Client: The target is a bacterial UPF0033 domain-containing protein.

Target sequence: MAEIVDARGLSCPEPVLLTLETIKKLGKGEIEILVDTDTSRENVSRAAQSMGWQIVEVQQEEAWYRVKISKD

Starting nanobody, numbered sequentially: QVQLVESGGGMVQPGGSLRLSCAASGFTFSISYMSWVRRAPGKGPEWVSYINDSGDLIIYADSVKGRFTISRDNAKNTLYLQMNSLKPEDTALYYCARHEVRGGIVSTYWGQGTQVTVSS

Folding the sequences together gives this model.
């Protein structure tokens, strides 16, 4: 269902770049982005919103975050 | 030939300002994603700021937010970084970086860098 972008271990701005590539490829749908810093979580969220995608859920795991985004 | 040529660095006192420029050639600048990255003495690269192709998505590292402004002029193939309220910890070699993403692989091209030194 949702496309997964695993960006854990990547340095800024790579999580954002991968998120934007996946957004561009899909056009719409659901994406989950995995990041391991709060800075990356904030940056991928901002990037998604700039492209008209909504932040559906942000779950903090013990050492990383899962950011779920969607667009109709 | 992809070329990125940074300029505008120099020595400045704390609290001062500098404007960096990056002249780009050898690729279509207007559709490229760009960043500024800096390397302080004895440290690895630290990403500073990102701007997308149209300039409507801009992201800053927390350490420079509110002090630095990234911008671009697609007609002049030039990337800029306005640095205000400079601190000694901003001392670094500043690189212009061009990003390309294909099939989930990020490729990054670098300039030679321009030195910024913030010292009393």
């Amino acid at each position: 269902m949702a496309e997964i972008v695993d960006a854990r271990g990547l340095s800024c701005p790579e999580p954002v770049l991968l998120t934007l590539e996946t957004i561009k490829k899909l056009g719409k749908g659901e994406i989950e982005i995995l990041v391991d810093t709060d800075t990356s979580r904030e940056n991928v969220s901002r990037a998604a919103q700039s492209m008209g995608w909504q932040i559906v859920e942000v779950q903090q795991e013990e050492a990383w975050y899962r950011v779920k985004i969607s667009k109709d | 030939q992809v070329q990125l040529v940074e300029s505008g660095g120099g020595m400045v006192q704390p609290g001062g300002s500098l404007r960096l420029s990056c002249a780009a050639s050898g690729f279509t600048f207007s559709i490229s994603y760009m960043s500024w990255v800096r390397r302080a003495p004895g440290k690895g690269p630290e990403w500073v700021s990102y701007i997308n192709d149209s300039g409507d998505l801009i992201i800053y590292a927390d350490s420079v937010k509110g002090r630095f402004t990234i911008s671009r002029d697609n007609a002049k193939n030039t990337l800029y970084l306005q640095m205000n309220s400079l601190k000694p910890e901003d001392t670094a070699l500043y690189y212009c970086a061009r990003h390309e993403v294909r099939g989930g692989i990020v490729s990054t091209y670098w300039g030679q860098g321009t030195q910024v030194t913030v010292s009393s």

Consultant: All structures and binding outcomes here are computed predictions, not laboratory measurements.

Client: The first mutant changes R to K at position 102, in the binder's CDR3, where the arginine only grazes the target's E21. What happens?

Consultant: It is predicted to be harmless, and the starting design remains the running best. The lysine makes no lasting contact, while the binder's Y33 gains a hydrogen bond to the target's K24. Position 102 probably contributes too little for this exchange of positive residues to matter.

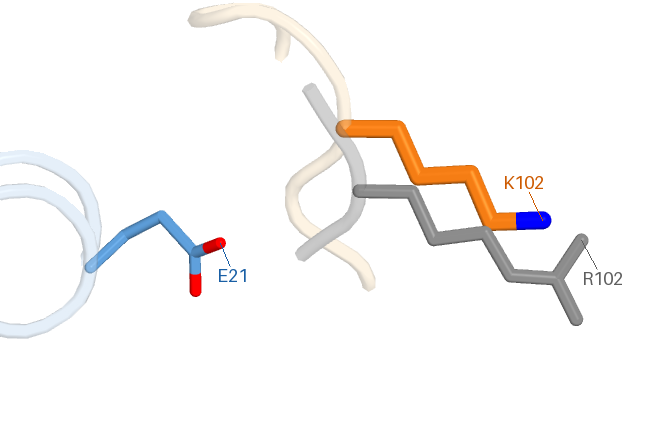
R to K at position 102 near the target's E21, with the old side chain gray, the new one orange and target residues blue. Each close-up shows one of several predicted models, with close polar atoms joined by dashes; the text goes by what most predictions agree on, which may be fewer bonds.

Client: What about L to K at position 57? This CDR2 leucine rests against the target's L20 and A47.

Consultant: That mutant is inferior by the score and is dropped. It has no reliable placement on the target, so its contacts are unknown. A charged group may be costly beside those nonpolar helix residues.

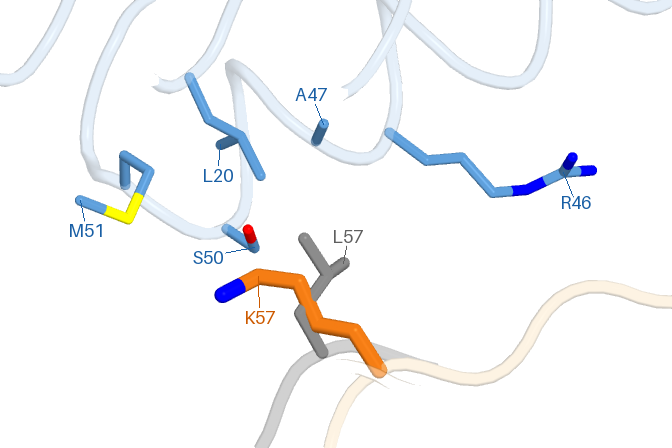
L to K at position 57, with the target's L20, R46, A47, S50 and M51.

Client: In CDR3, G103 hydrogen-bonds through its backbone to the target's E21. How does G to K at position 103 fare?

Consultant: It comes out level in the prediction, so glycine stays. The backbone bond disappears and the lysine merely brushes E21, forming no salt bridge. The binder's Y33 gains a hydrogen bond to the target's K24, which might offset the loss.

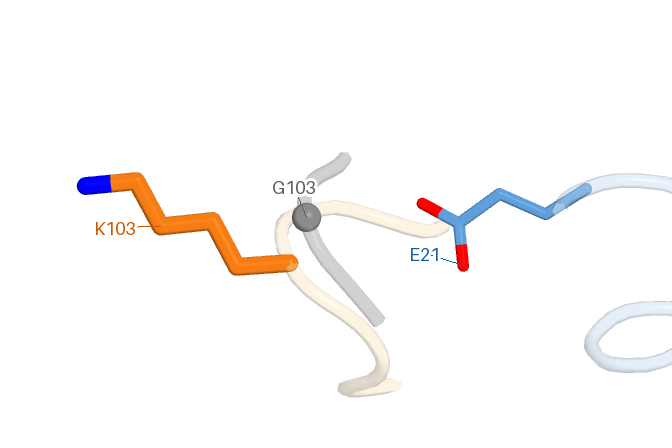
G to K at position 103, beside the target's E21.

Client: And V to D at position 106, where the CDR3 valine lies against the target's E14, L17 and L18?

Consultant: The mutation is predicted to be harmful and is not kept. No dependable binding arrangement emerges. Aspartate would put a negative charge beside two leucines and the negative E14, a likely mismatch on both counts.

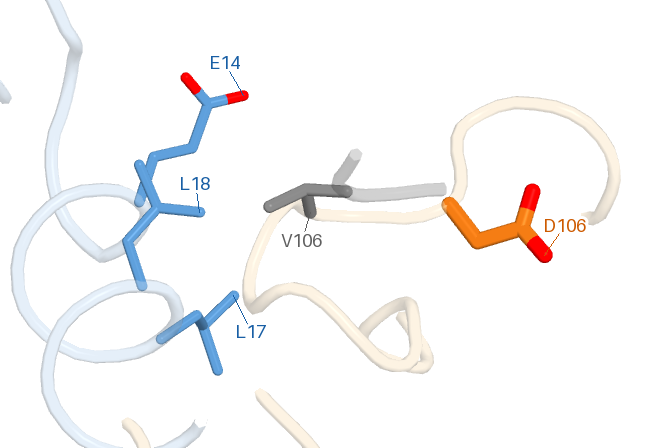
V to D at position 106, overlaid on the earlier design's pose, with the target's E14, L17 and L18.

Client: The binder's S35, in CDR1, just reaches the target's P13. What does S to Y at position 35 do?

Consultant: It comes out behind in the prediction, leaving the running best unchanged. The complex is too uncertain to read contacts from, but a space that suits serine may be too tight for an aromatic ring.

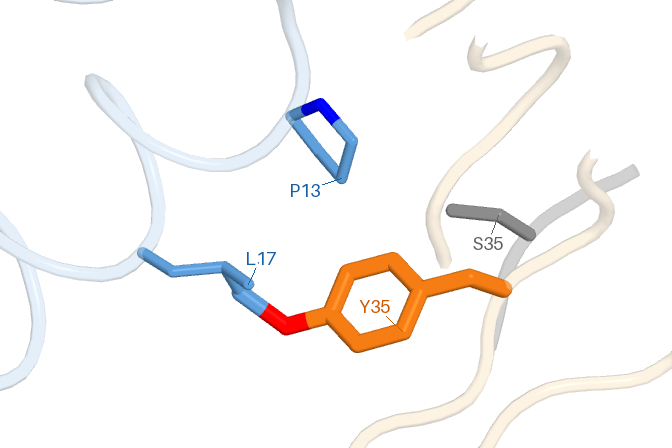
S to Y at position 35, with the target's P13 and L17.

Client: Take V to W at position 101 with G to A at position 104. In CDR3, the valine contacts the target's L17 and E21, and the glycine backbone hydrogen-bonds to E21.

Consultant: The pair is about equal by the score and is not adopted. Tryptophan adds the target's L18, while alanine loses the hydrogen bond and only skims L18. The binder also shifts, parting its Y33, L57 and I59 from the target's L17, A47 and V16, respectively. Gains and losses plausibly cancel.

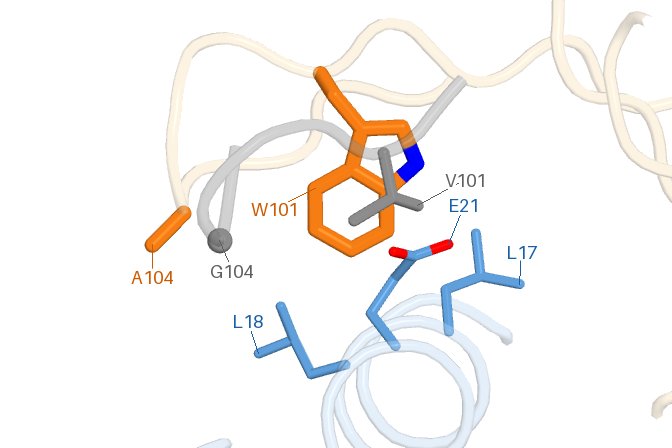
V to W at position 101 and G to A at position 104, with the target's L17, L18 and E21.

Client: How about H to Y at position 99? That CDR3 histidine sits against the target's P13 and L17.

Consultant: The prediction has it about even with the running best, so histidine remains. Tyrosine meets the same two residues, and the binder's Y33 picks up a hydrogen bond to the target's K24. Either ring seems able to cover this nonpolar spot.

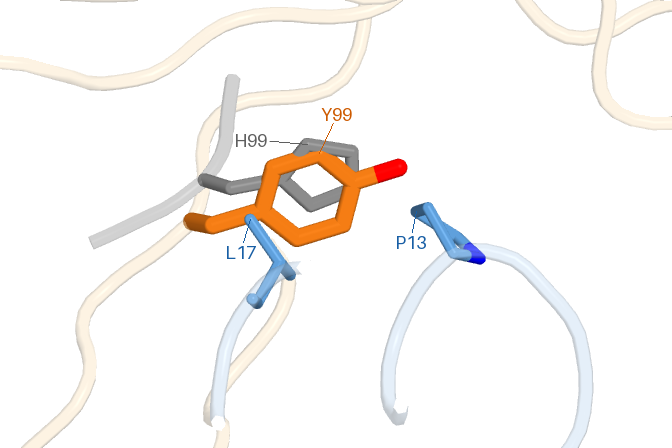
H to Y at position 99, with the target's P13 and L17.

Client: What follows from Y to Q at position 33, where the CDR1 tyrosine leans on the target's L17?

Consultant: This mutant comes out far ahead in the prediction and becomes the running best. Glutamine also contacts L17, so the contacts alone do not explain the gain. A slimmer, flexible, uncharged side chain may fit against the target helix more easily than the ring does.

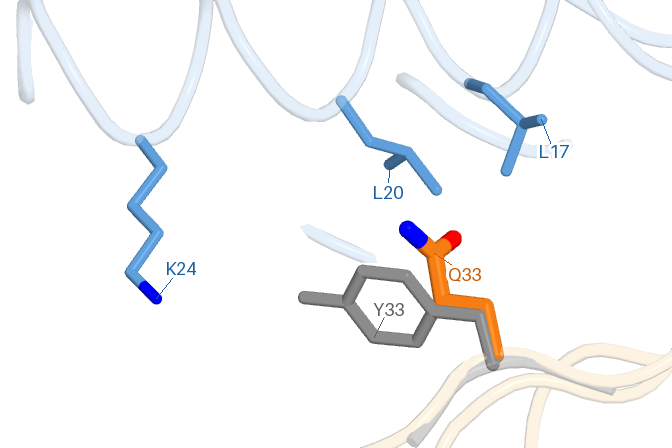
Y to Q at position 33, with the target's L17, L20 and K24.

Client: Now S to A at position 32 with Q to E at position 33. The serine has no stable target contact, and the glutamine touches the target's L17.

Consultant: Together they are inferior by the score, and neither is kept. Alanine stays out of contact, and glutamate still meets L17. Since glutamate is shaped much like glutamine, its charge beside a leucine is a plausible cause, though the two mutations are not separated.

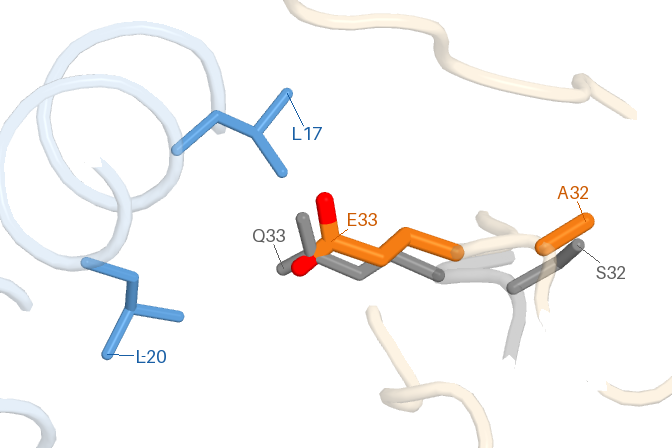
S to A at position 32 and Q to E at position 33, with the target's L17 and L20.

Client: What about Q to V at position 33 with G to K at position 104? The glutamine lies on the target's L17, and the glycine backbone bonds to its E21.

Consultant: That combination is predicted to be very harmful, so the running best stands. Valine has no steady contact, and lysine gives up the hydrogen bond, only grazing the target's L18. Contacts also rearrange around the binder's W47, Y50, L57 and I59. Valine may be too short to reach L17, but either mutation could contribute.

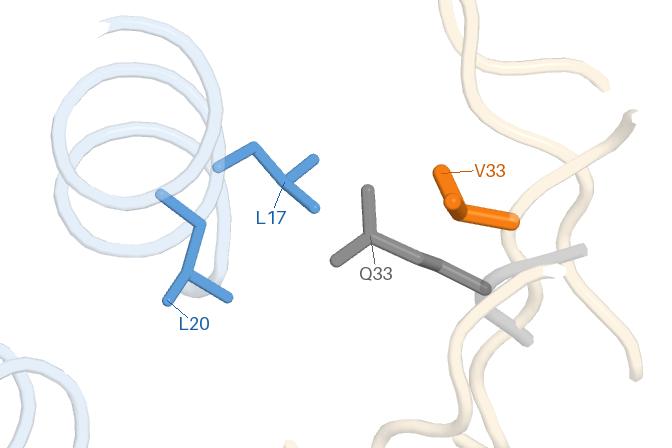
Q to V at position 33, with the target's L17 and L20.

Client: Consider D to E at position 53 with V to I at position 106. The CDR2 aspartate makes no consistent contact, while the valine meets the target's E14, L17 and L18.

Consultant: The mutant is superior by the score, and both mutations join Q33 in the running best. Glutamate forms a salt bridge with the target's K24, and isoleucine keeps the valine's partners. Longer reach at 53 or fuller nonpolar packing at 106 could be responsible, and neither can be credited alone.

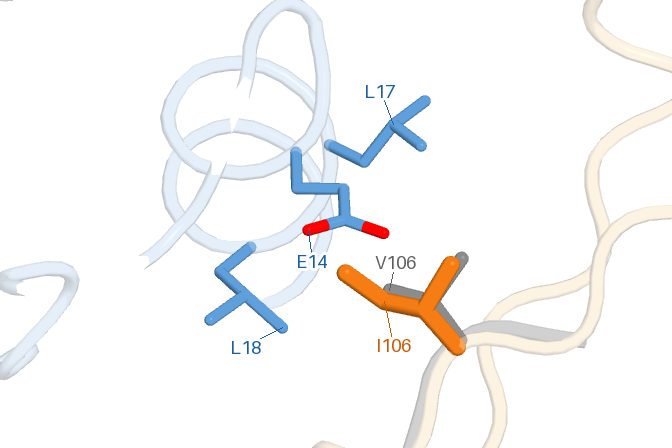
V to I at position 106, with the target's E14, L17 and L18.

Client: How does L to S at position 57 do, given the leucine's contacts with the target's L20 and A47?

Consultant: It falls far behind in the prediction and is discarded. Serine hydrogen-bonds to the target's S50, and the binder's Y50 gains contact with L20. These apparently cannot replace the nonpolar surface that leucine buries.

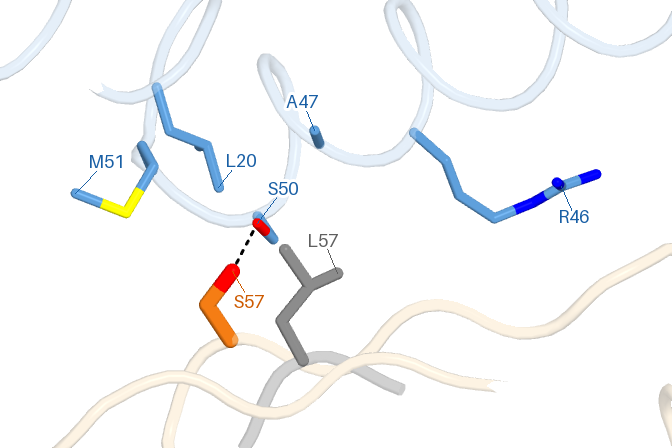
L to S at position 57, with the target's L20, R46, A47, S50 and M51.

Client: And S to W at position 35 with V to W at position 101? The serine lightly touches the target's P13, and the valine rests on its L17 and E21.

Consultant: By the score this is greatly inferior, and neither is carried forward. The binder cannot be placed with confidence. Crowding at 35 would fit the earlier tyrosine result, and W101 is tolerated in another pairing, but this mutant does not isolate the cause.

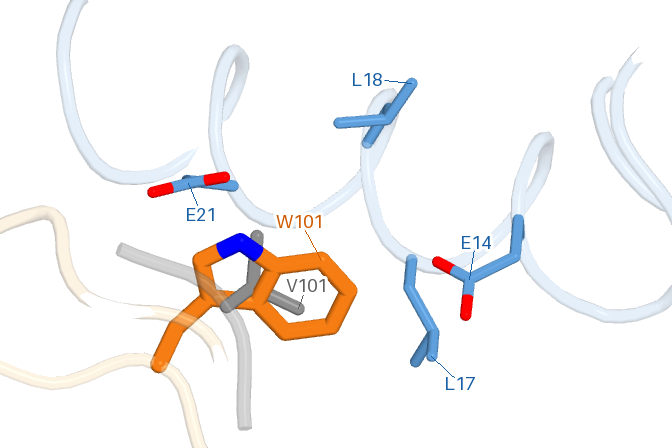
V to W at position 101, with the target's E14, L17, L18 and E21.

Client: What of L to W at position 57 with I to V at position 58? The leucine contacts the target's L20 and A47, and the isoleucine backbone hydrogen-bonds to its R46.

Consultant: The pair is predicted to be harmful and is set aside. Tryptophan spreads across the target's V16, R46, A47 and S50, while valine loses the hydrogen bond and hardly reaches R46. The large ring may displace the neighboring backbone, or valine may support it less well.

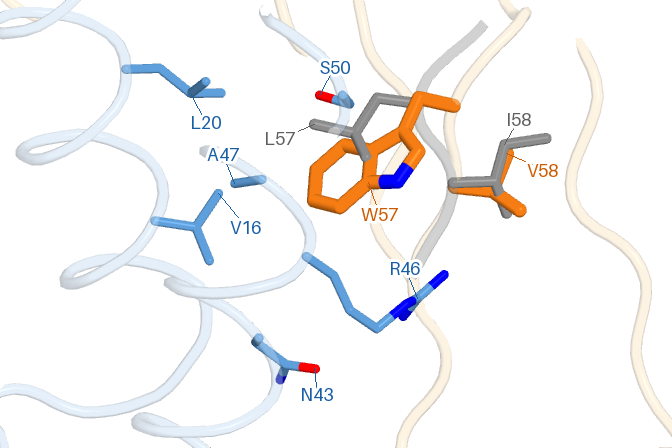
L to W at position 57 and I to V at position 58, with target residues including V16, R46, A47 and S50.

Client: And L to F at position 57 alone, replacing that same leucine against the target's L20 and A47?

Consultant: This is predicted to be helpful, and F57 enters the running best. The ring leaves L20 and lies against the target's R46, A47 and S50, with the binder's I58 still bonded to R46. A flat, nonpolar side chain of this size probably covers the helix without disturbing its neighbor.

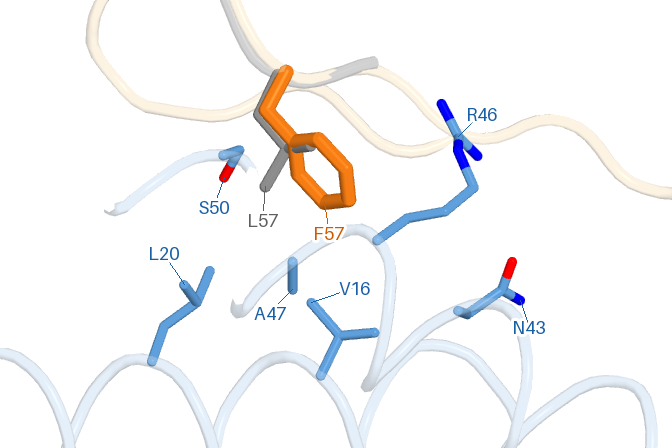
L to F at position 57, with target residues including L20, R46, A47 and S50.

Client: Next is S to R at position 35 with I to E at position 59. The serine brushes the target's P13, and the CDR2 isoleucine sits against its N43.

Consultant: The mutant comes out far behind in the prediction, so both are dropped. There is no trustworthy complex to inspect. Arginine may crowd position 35, and glutamate may replace useful packing with a poorly accommodated charge, but their shares are unknown.

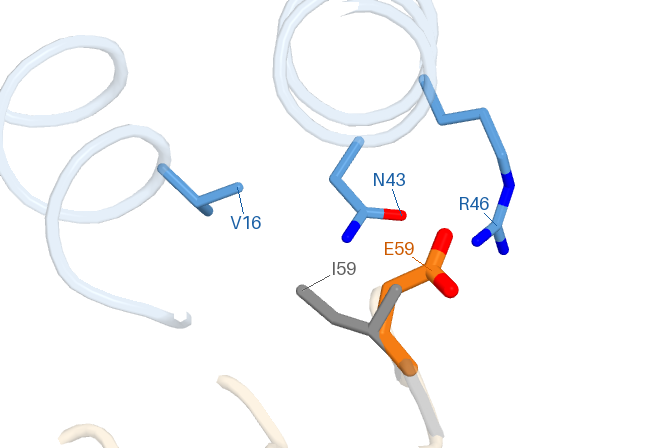
I to E at position 59, overlaid on the earlier design's pose, with the target's V16, N43 and R46.

Client: What about Q to W at position 33 with E to D at position 53? The glutamine touches the target's L17, and the glutamate pairs with its K24.

Consultant: It is inferior by the score, and the running best holds. Tryptophan reaches the target's L17, L20, E21 and K24, and aspartate preserves the salt bridge, so lost contacts do not explain it. Bulk at 33 may be awkward, as with tyrosine, or the shorter acid may pair less comfortably.

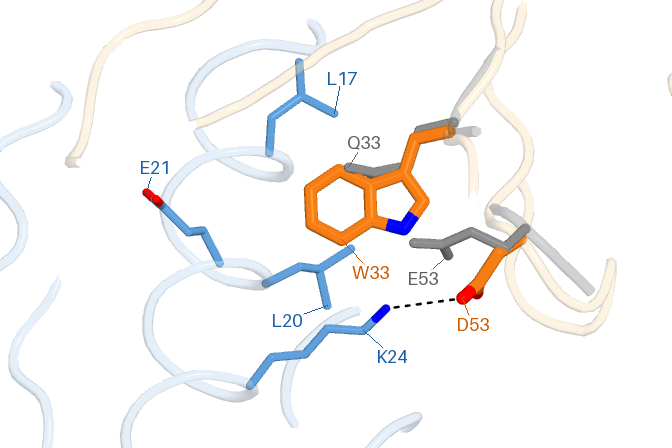
Q to W at position 33 and E to D at position 53, with the target's L17, L20, E21 and K24.

Client: How does V to L at position 101 fare? The valine lies against the target's L17 and E21.

Consultant: Leucine comes out behind in the prediction, so valine stays. It keeps both partners and adds the target's L18, which leaves the decline unexplained by contacts. As in the tryptophan mutants, extra size here seems to bring no net benefit.

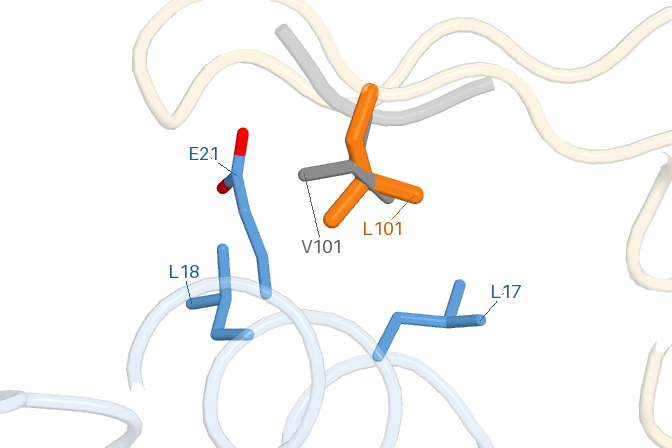
V to L at position 101, with the target's L17, L18 and E21.

Client: And R to Y at position 102, where the arginine has only glancing contact with the target's E21?

Consultant: The mutation is predicted to be harmless but is not adopted. Tyrosine touches E21 just as lightly. Together with the lysine result, this suggests that the position needs no particular charge.

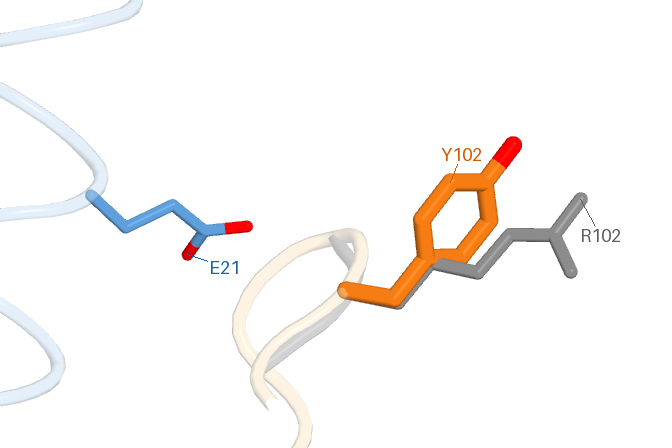
R to Y at position 102, beside the target's E21.

Client: Which design is best overall?

Consultant: The one carrying Y to Q at position 33, D to E at position 53, L to F at position 57 and V to I at position 106. It is far superior to the start by the score, and its interface is predicted with confidence.

Its sequence: QVQLVESGGGMVQPGGSLRLSCAASGFTFSISQMSWVRRAPGKGPEWVSYINESGDFIIYADSVKGRFTISRDNAKNTLYLQMNSLKPEDTALYYCARHEVRGGIISTYWGQGTQVTVSS

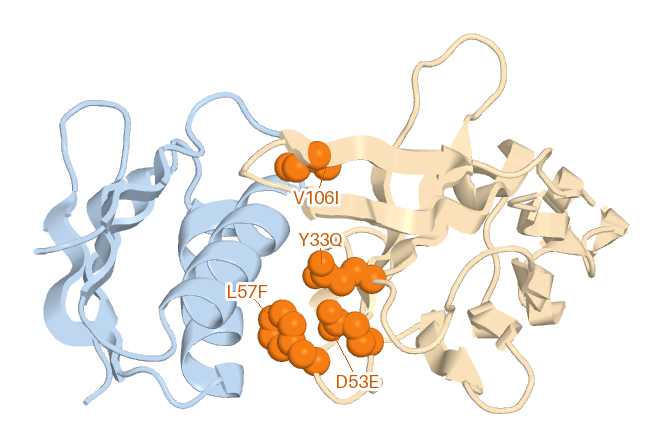
The whole final complex, with the target pale blue, the binder pale orange and side chains that differ from the start as orange spheres.

Client: So what does this target want from a binder?

Consultant: The predictions favor close, mostly nonpolar cover of its helices. Around the target's L17, that means an uncharged, flexible glutamine at binder position 33, a ring at 99, a compact valine at 101 and a branched nonpolar residue at 106. Against the target's R46, A47 and S50, they favor phenylalanine at 57, with the backbone of 58 bonded to R46.

In the favored design, the binder's E53 pairs with the target's K24, although its gain is shared with I106. The binder's W47, Y50 and I59 cover the target's C12, P13, V16 and N43. Glycines at 103 and 104 offer backbone bonds to the target's E21, though 103 tolerates lysine, and 102 is permissive.

The predictions argue against lysine or serine at 57, aspartate at 106, leucine at 101 and bulk at 35. With less certainty, because the mutations come paired, they also disfavor an acid at 33 or 59. Fit appears to matter more than how many target residues a side chain reaches.